Client: A histidine followed by proline, alanine and glycine marks a loop between helices on my target, a cytochrome b5 heme-binding domain-containing protein from Flustrina.

Target sequence: MQAVSERLFSRKEVSQHCEPHSCWVVVNNTVYDLTEFIYKHPAGEDMILEHAGLDCTSVFQDVGHSKNARNLLAKYKIGLLTEEERTSTVQT

Starting antibody Fv: VH: EVQLVESGGGLVQPGGSLRLSCAASGFTFSKHYMNWVRQAPGKGLEWVSYISGSSLFIYYADSVKGRFTISRDNAKNSLYLQMNSLRAEDTAVYYCARFPSVFEGGSKESHWGQGTLVTVSS VL: DIQLTQSPSSLSASVGDRVTITCQASQDILEILNWYQQKPGKAPKLLIYDADSLQTGVPSRFSGSGSGTDFTFTISSLQPEDIATYYCQQSDISPSVTFGGGTKVEIK

Co-folded model of the target and the binder:
């Protein structure tokens, strides 16, 4: 059984983490701390760093359908966007 | 058509230096991480080094750390490997390679050059 | 670093035989494993990516399966042009890239 409380983050707070030493992104209203990830994943660093502190949902929708991509990122989740800042997500 | 063409191999004495080059064409070079892979005569493939498209992330195999330096020039679509303090065990064909990535959409790709031979011998 | 242990190191089989090669990872690598074919004097060629996805233009007699630590590569009916050395490879899980030791396939 998992704890149901999630930390909530504003987009402003996420935007402060826009550098290689502190790199956060938003994907599908979810906040990930990818700071350690970009030193571990050979192909993803440039894409992730280009969107550091930003919403990466549209870029990730092309690759985020991959089970491997989702599973690889899942362990870096730190919380969700605040409800008022969430956008609709559409899988195509 | 994607092409990767290595050059700069040759015969060198132990302790010597050599610089390998790889000319890339047919894809957006700056958006892809690049690798050097070597293969000693009659042996398997050994990854040597990796450099991200921005050059911000660089990694080496333990066997070459401190002796080899990977670099790239995105304006010239070129990848380089500076090899210093060469040893007999560095003798191999060296390949320039682009690997498939989990973050590529659709059908993934891998491209390799023809290889360039480095021989380290007294 | 992630170790890949490939078996067997060599094999001989007849045309039409089913050939099976295994690759074992030292830790969970999900399904992020690639298979390459290398013919003598040539650079490696990607056959299979993400454990089981066939690269465009690769004959359907080649297949892959597995997840986690145990992976299998199969040639359902060996052809003369399949004489080569086959390698498994992991990338994307760690900063280093790893190849298996290779499996040399010959026709008897």

Consultant: That is His41. Every structure and binding effect here is inferred by computation, not observed. Numbering runs sequentially along each chain; antibody residues are marked heavy or light, and all others are the target's.

Client: Round one puts glutamate in place of heavy Ser54, which hydrogen-bonds to Asp46, and tyrosine in place of heavy Phe103, which nestles among Phe37, Gly44, Phe60, Val63, Ala69 and Leu73. What happens?

Consultant: It ranks far worse than the start, with no reliable pose. Glutamate may repel Asp46, and the tyrosine hydroxyl may be costly to bury in a greasy pocket.

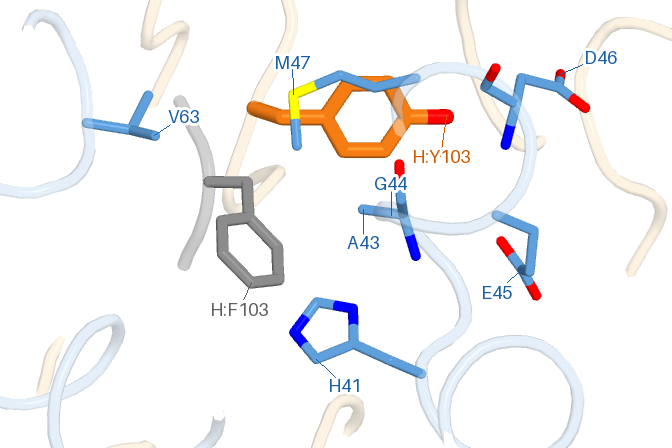
Tyrosine (orange) in place of heavy Phe103 (gray), overlaid on the earlier pose near target Gly44, Met47 and Val63 (blue). In every panel, a dashed line is a polar contact in that particular model; only those that persist from model to model count as bonds in the text.

Client: What about leucine in place of that heavy Phe103, with glutamate in place of light Asp50, which grazes Asp50's target neighbor Asn68?

Consultant: It ranks about level, so the start remains the running best. Leucine contacts Phe37, Ala69 and Leu72, while glutamate hydrogen-bonds to Ser66 and Asn68. Those bonds may offset a less fully occupied pocket.

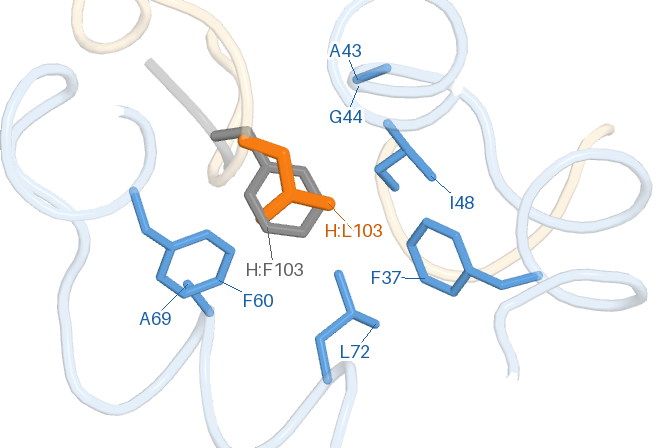
Leucine in place of heavy Phe103, with Phe37, Ala69 and Leu72.

Client: Round three has histidine in place of light Glu31, tyrosine in place of light Asp50 and isoleucine in place of light Pro95. The glutamate pairs with Lys67 and bonds through its backbone to Asn68, the aspartate brushes Asn68, and the proline rests on Lys40.

Consultant: This scores far below the start and yields no trustworthy pose. Losing the salt bridge could contribute, as could crowding by the larger replacements.

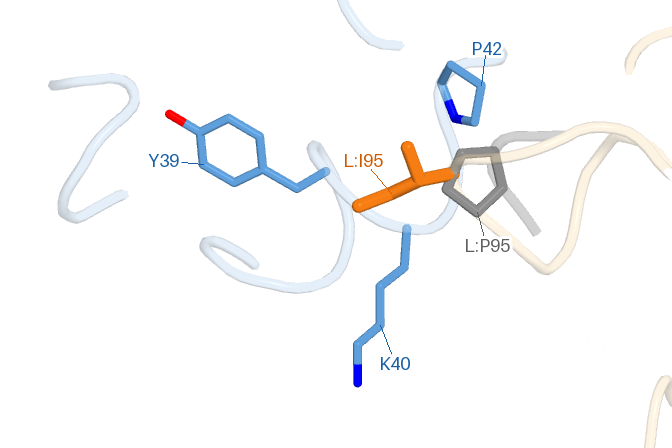
Isoleucine in place of light Pro95, with Tyr39, Lys40 and Pro42.

Client: Next come arginine in place of heavy Leu56, isoleucine in place of heavy Phe57 and phenylalanine in place of light Leu30. The first old residue skims Leu49, the second lies against Ile38, Tyr39, Glu45 and Leu49, and the third meets Leu72.

Consultant: Together they are predicted to stabilize the complex, and all enter the running best. Arginine contacts Pro20 and forms a salt bridge with Glu45, isoleucine keeps Ile38 and Tyr39, and phenylalanine covers Asn71 and Leu72. Heavy Ser52 gains a bond to Glu45 as heavy Tyr50 loses one, and the backbones of heavy Gly53 and heavy Ser54 switch from Asp46 to Glu45. The smaller isoleucine may let this loop close around that carboxylate.

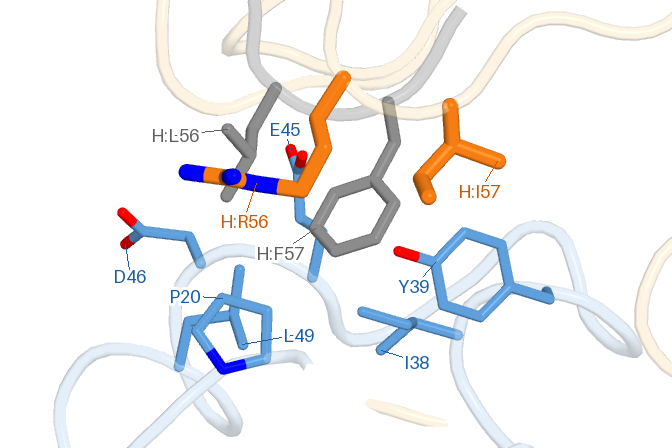
Isoleucine in place of heavy Phe57 and arginine in place of heavy Leu56, with Pro20, Ile38, Tyr39 and Glu45.

Client: And leucine in place of both light Phe30, on Asn71 and Leu72, and light Asp50, now hydrogen-bonded to Asn68?

Consultant: That underperforms badly in silico, leaving the pose uncertain. Leucine's side chain cannot supply the hydrogen bond and offers less surface than phenylalanine; either loss might matter.

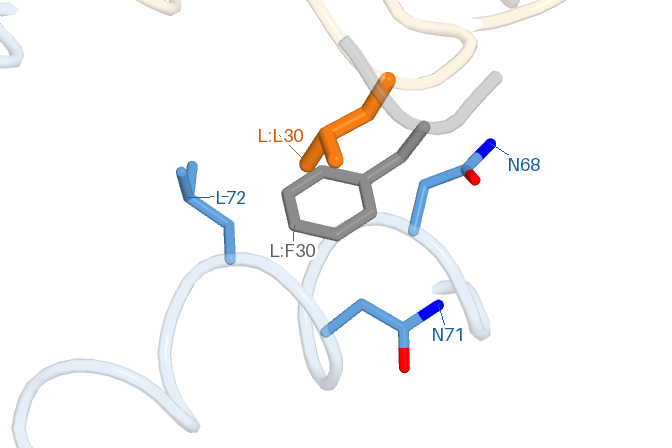
Leucine in place of light Phe30, with Asn68, Asn71 and Leu72.

Client: Round six tries leucine in place of heavy Arg56, phenylalanine in place of heavy Ile57 and proline in place of heavy Val102. Arginine holds Pro20 and Glu45, isoleucine holds Ile38 and Tyr39, and valine lightly brushes residues around Ala69.

Consultant: It ranks far worse, without a dependable pose. The reversions probably undo the arrangement around Glu45, and proline may distort the backbone beside heavy Phe103.

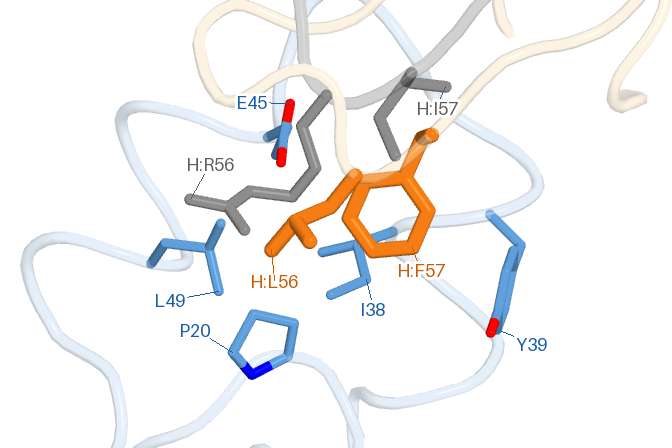
Phenylalanine in place of heavy Ile57 and leucine in place of heavy Arg56, with Tyr39, Glu45 and Leu49.

Client: How does leucine in place of heavy Phe103 fare with arginine in place of light Pro95? The ring currently contacts Phe37, Ala43, Gly44, Met47 and Phe60; the proline just reaches Tyr39 and Lys40.

Consultant: The pair scores far below the running best, and no clear pose emerges. Leucine is tolerated in round two, which casts suspicion on arginine beside the positive Lys40, though the backgrounds differ.

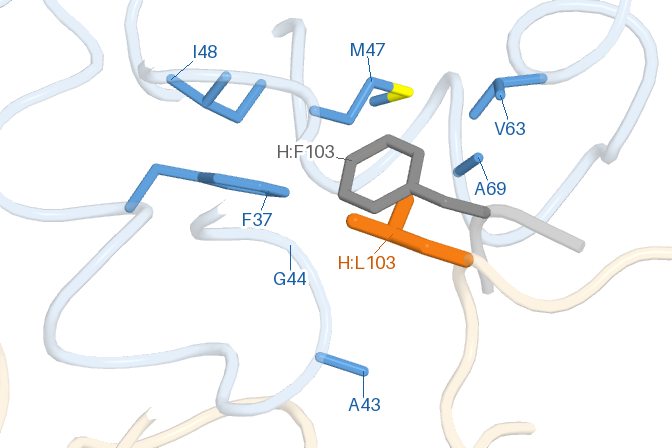
Leucine in place of heavy Phe103, with Phe37, Met47 and Val63.

Client: Round eight puts glycine in place of heavy Ser52 and serine in place of heavy Arg56. Both originals engage Glu45, and the arginine also touches Pro20.

Consultant: These mutations are predicted to destabilize the complex greatly. The pose is unresolved, but removing both a hydroxyl and a positive charge plausibly leaves Glu45 short of partners.

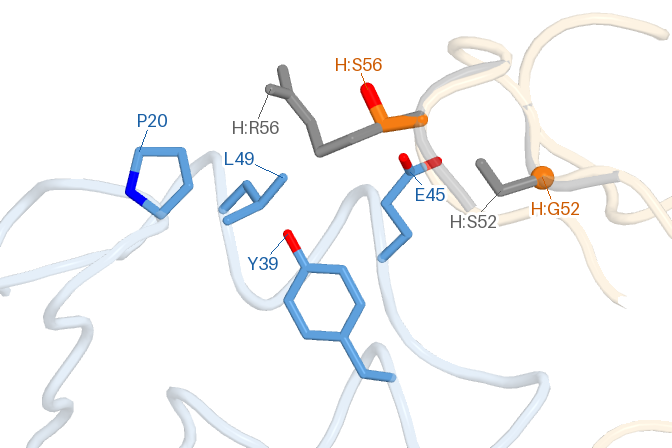
Serine in place of heavy Arg56 and glycine in place of heavy Ser52, overlaid on the earlier pose near Pro20 and Glu45.

Client: What of asparagine in place of heavy Ser101, which grazes Ala43, and proline in place of heavy Gly106, which has no consistent target contact?

Consultant: The design ranks better, and both mutations carry forward. Asparagine settles against Ala43, while proline only brushes Asp62. Closer packing or a stiffer heavy CDR3 loop could explain it.

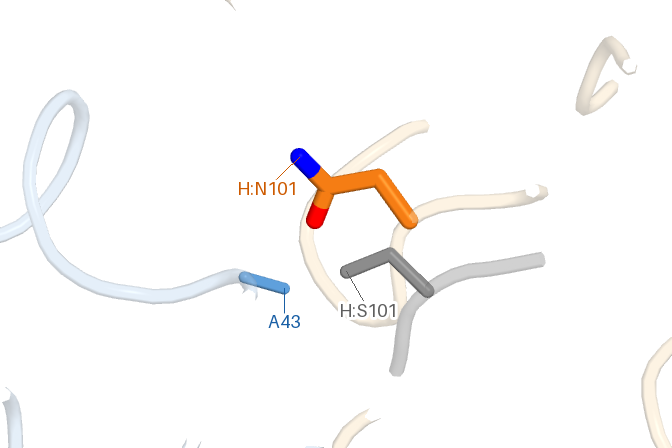
Asparagine in place of heavy Ser101, with Ala43.

Client: Round ten has leucine in place of heavy Ser52, bonded to Glu45, and isoleucine in place of heavy Val102, now against Asn68, Ala69 and Leu72.

Consultant: It scores below the running best. Leucine contacts Pro42 and Glu45, but the serine's bond disappears, along with the neighboring backbone bonds to Glu45. Isoleucine makes only glancing contacts. Added bulk seems to disturb the fit at these spots.

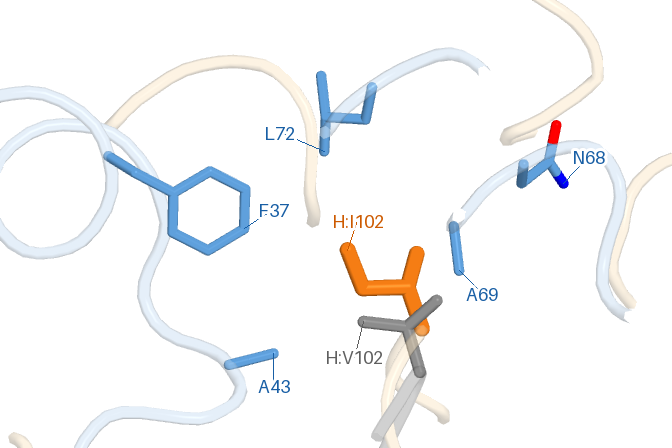
Isoleucine in place of heavy Val102, with Asn68, Ala69 and Leu72.

Client: And phenylalanine in place of heavy Ile57, on Ile38 and Tyr39, with threonine in place of heavy Lys108, which lacks a lasting contact?

Consultant: That underperforms in silico. The ring adds contacts with Glu45 and Leu49, yet heavy Arg56 loses its salt bridge and heavy Phe103 loses Phe60. Threonine stays unengaged, so the likelier cause is the ring intruding on Glu45.

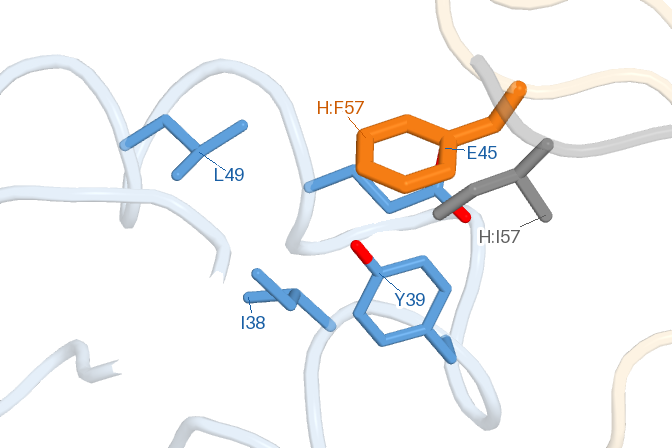
Phenylalanine in place of heavy Ile57, with Ile38, Tyr39, Glu45 and Leu49.

Client: Round twelve brings phenylalanine in place of heavy Tyr33, valine in place of heavy Tyr59 and tryptophan in place of light Pro95. Respectively, the originals cover Pro42 and Ala43, bond to Tyr39's backbone, and lean on Lys40.

Consultant: It ranks far worse, with no convincing pose. Valine cannot keep the bond to Tyr39, and tryptophan may be too large beside Lys40, but the effects cannot be separated.

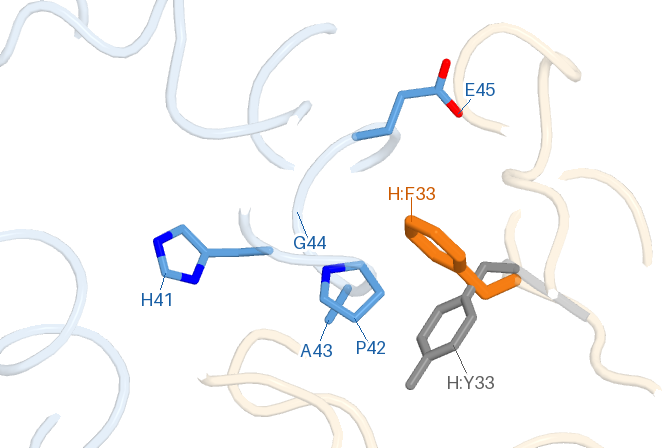
Phenylalanine in place of heavy Tyr33, overlaid on the earlier pose near Pro42, Ala43 and Glu45.

Client: What about valine in place of light Ser91, which has no regular contact, and glycine in place of light Asp92, which touches Ala43 and bonds through its backbone to His41?

Consultant: This outperforms the running best in silico and replaces it. Valine skims Pro42, and glycine retains the His41 bond. Heavy Tyr33 gains hydrogen bonds to the backbones of Ala43 and Glu45, although heavy Arg56 leaves Pro20. Removing the aspartate side chain may let the target loop seat more snugly.

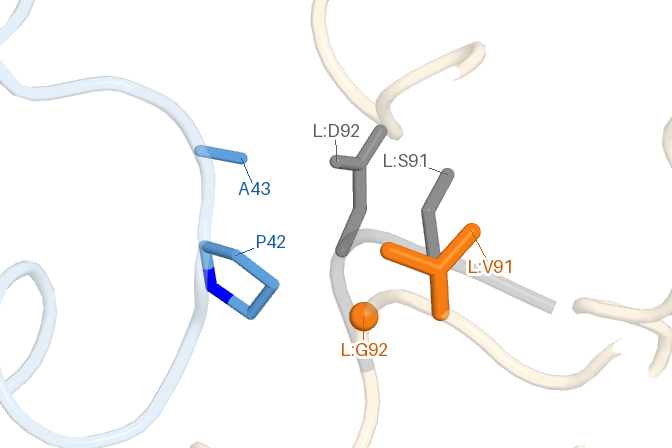
Glycine in place of light Asp92 and valine in place of light Ser91, with Pro42 and Ala43.

Client: Round fourteen uses glutamine in place of heavy Arg56, aspartate in place of light Glu31 and asparagine in place of light Gly92. Arginine engages Glu45 and Leu49, glutamate engages Lys67 and Asn68, and glycine bonds to His41.

Consultant: The combination is predicted to destabilize the complex. Asparagine adds a bond to Pro42's backbone and touches Ala43, but glutamine forfeits the salt bridge, and aspartate keeps Lys67 while losing Asn68. The losses apparently outweigh the gains.

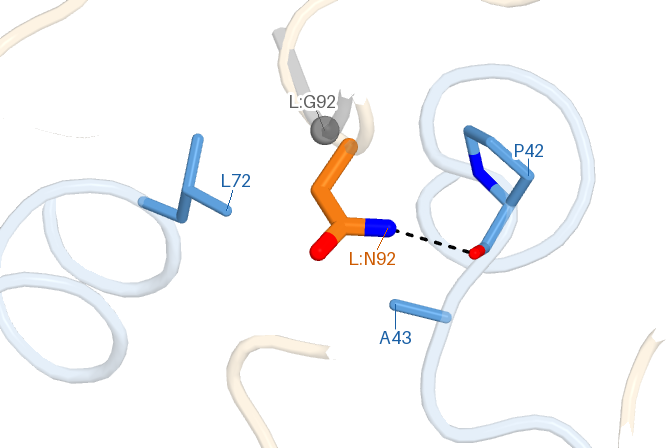
Asparagine in place of light Gly92, with Pro42, Ala43 and Leu72.

Client: And alanine in place of heavy Tyr59, which lies against Tyr39 and bonds to its backbone, with tyrosine in place of light Pro95, on Lys40?

Consultant: It scores far below the running best and cannot be placed reliably. Alanine lacks both ring and hydroxyl, probably loosening the hold on Tyr39, while the new tyrosine may crowd Lys40.

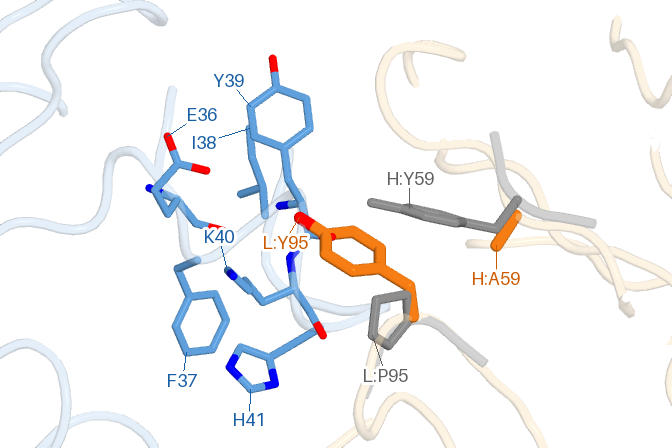
Tyrosine in place of light Pro95 and alanine in place of heavy Tyr59, overlaid on the earlier pose near Tyr39 and Lys40.

Client: Which design leads overall?

Consultant: The one combining rounds four, nine and thirteen. It ranks far better than the start, with moderate confidence in its predicted interface.

Its sequence: VH: EVQLVESGGGLVQPGGSLRLSCAASGFTFSKHYMNWVRQAPGKGLEWVSYISGSSRIIYYADSVKGRFTISRDNAKNSLYLQMNSLRAEDTAVYYCARFPNVFEGPSKESHWGQGTLVTVSS VL: DIQLTQSPSSLSASVGDRVTITCQASQDIFEILNWYQQKPGKAPKLLIYDADSLQTGVPSRFSGSGSGTDFTFTISSLQPEDIATYYCQQVGISPSVTFGGGTKVEIK

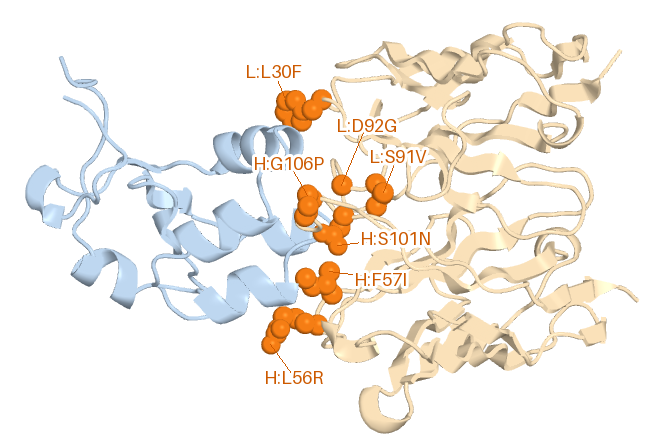
The final complex, with the target pale blue, the binder pale orange and side chains differing from the start as orange spheres.

Client: So what does this target want from a binder?

Consultant: The predictions favor surrounding Glu45 with hydrogen-bond donors and positive charge: heavy Ser52, heavy Ser54 and heavy Arg56, with compact heavy Ile57 alongside. Heavy Phe103 fills the hydrophobic pocket, while heavy Tyr33 and heavy Tyr59 bond to the target's backbone. Heavy Asn101 with heavy Pro106, and light Val91 with light Gly92, are favored as pairs. Along the Lys67 helix, the preference is for aromatic light Phe30 and acidic light Glu31 and light Asp50.

They disfavor stripping Glu45 of polar partners or crowding it, and every variant replacing light Pro95 with something larger ranks far worse. Since mutations always come in groups here, each single-position preference remains an inference.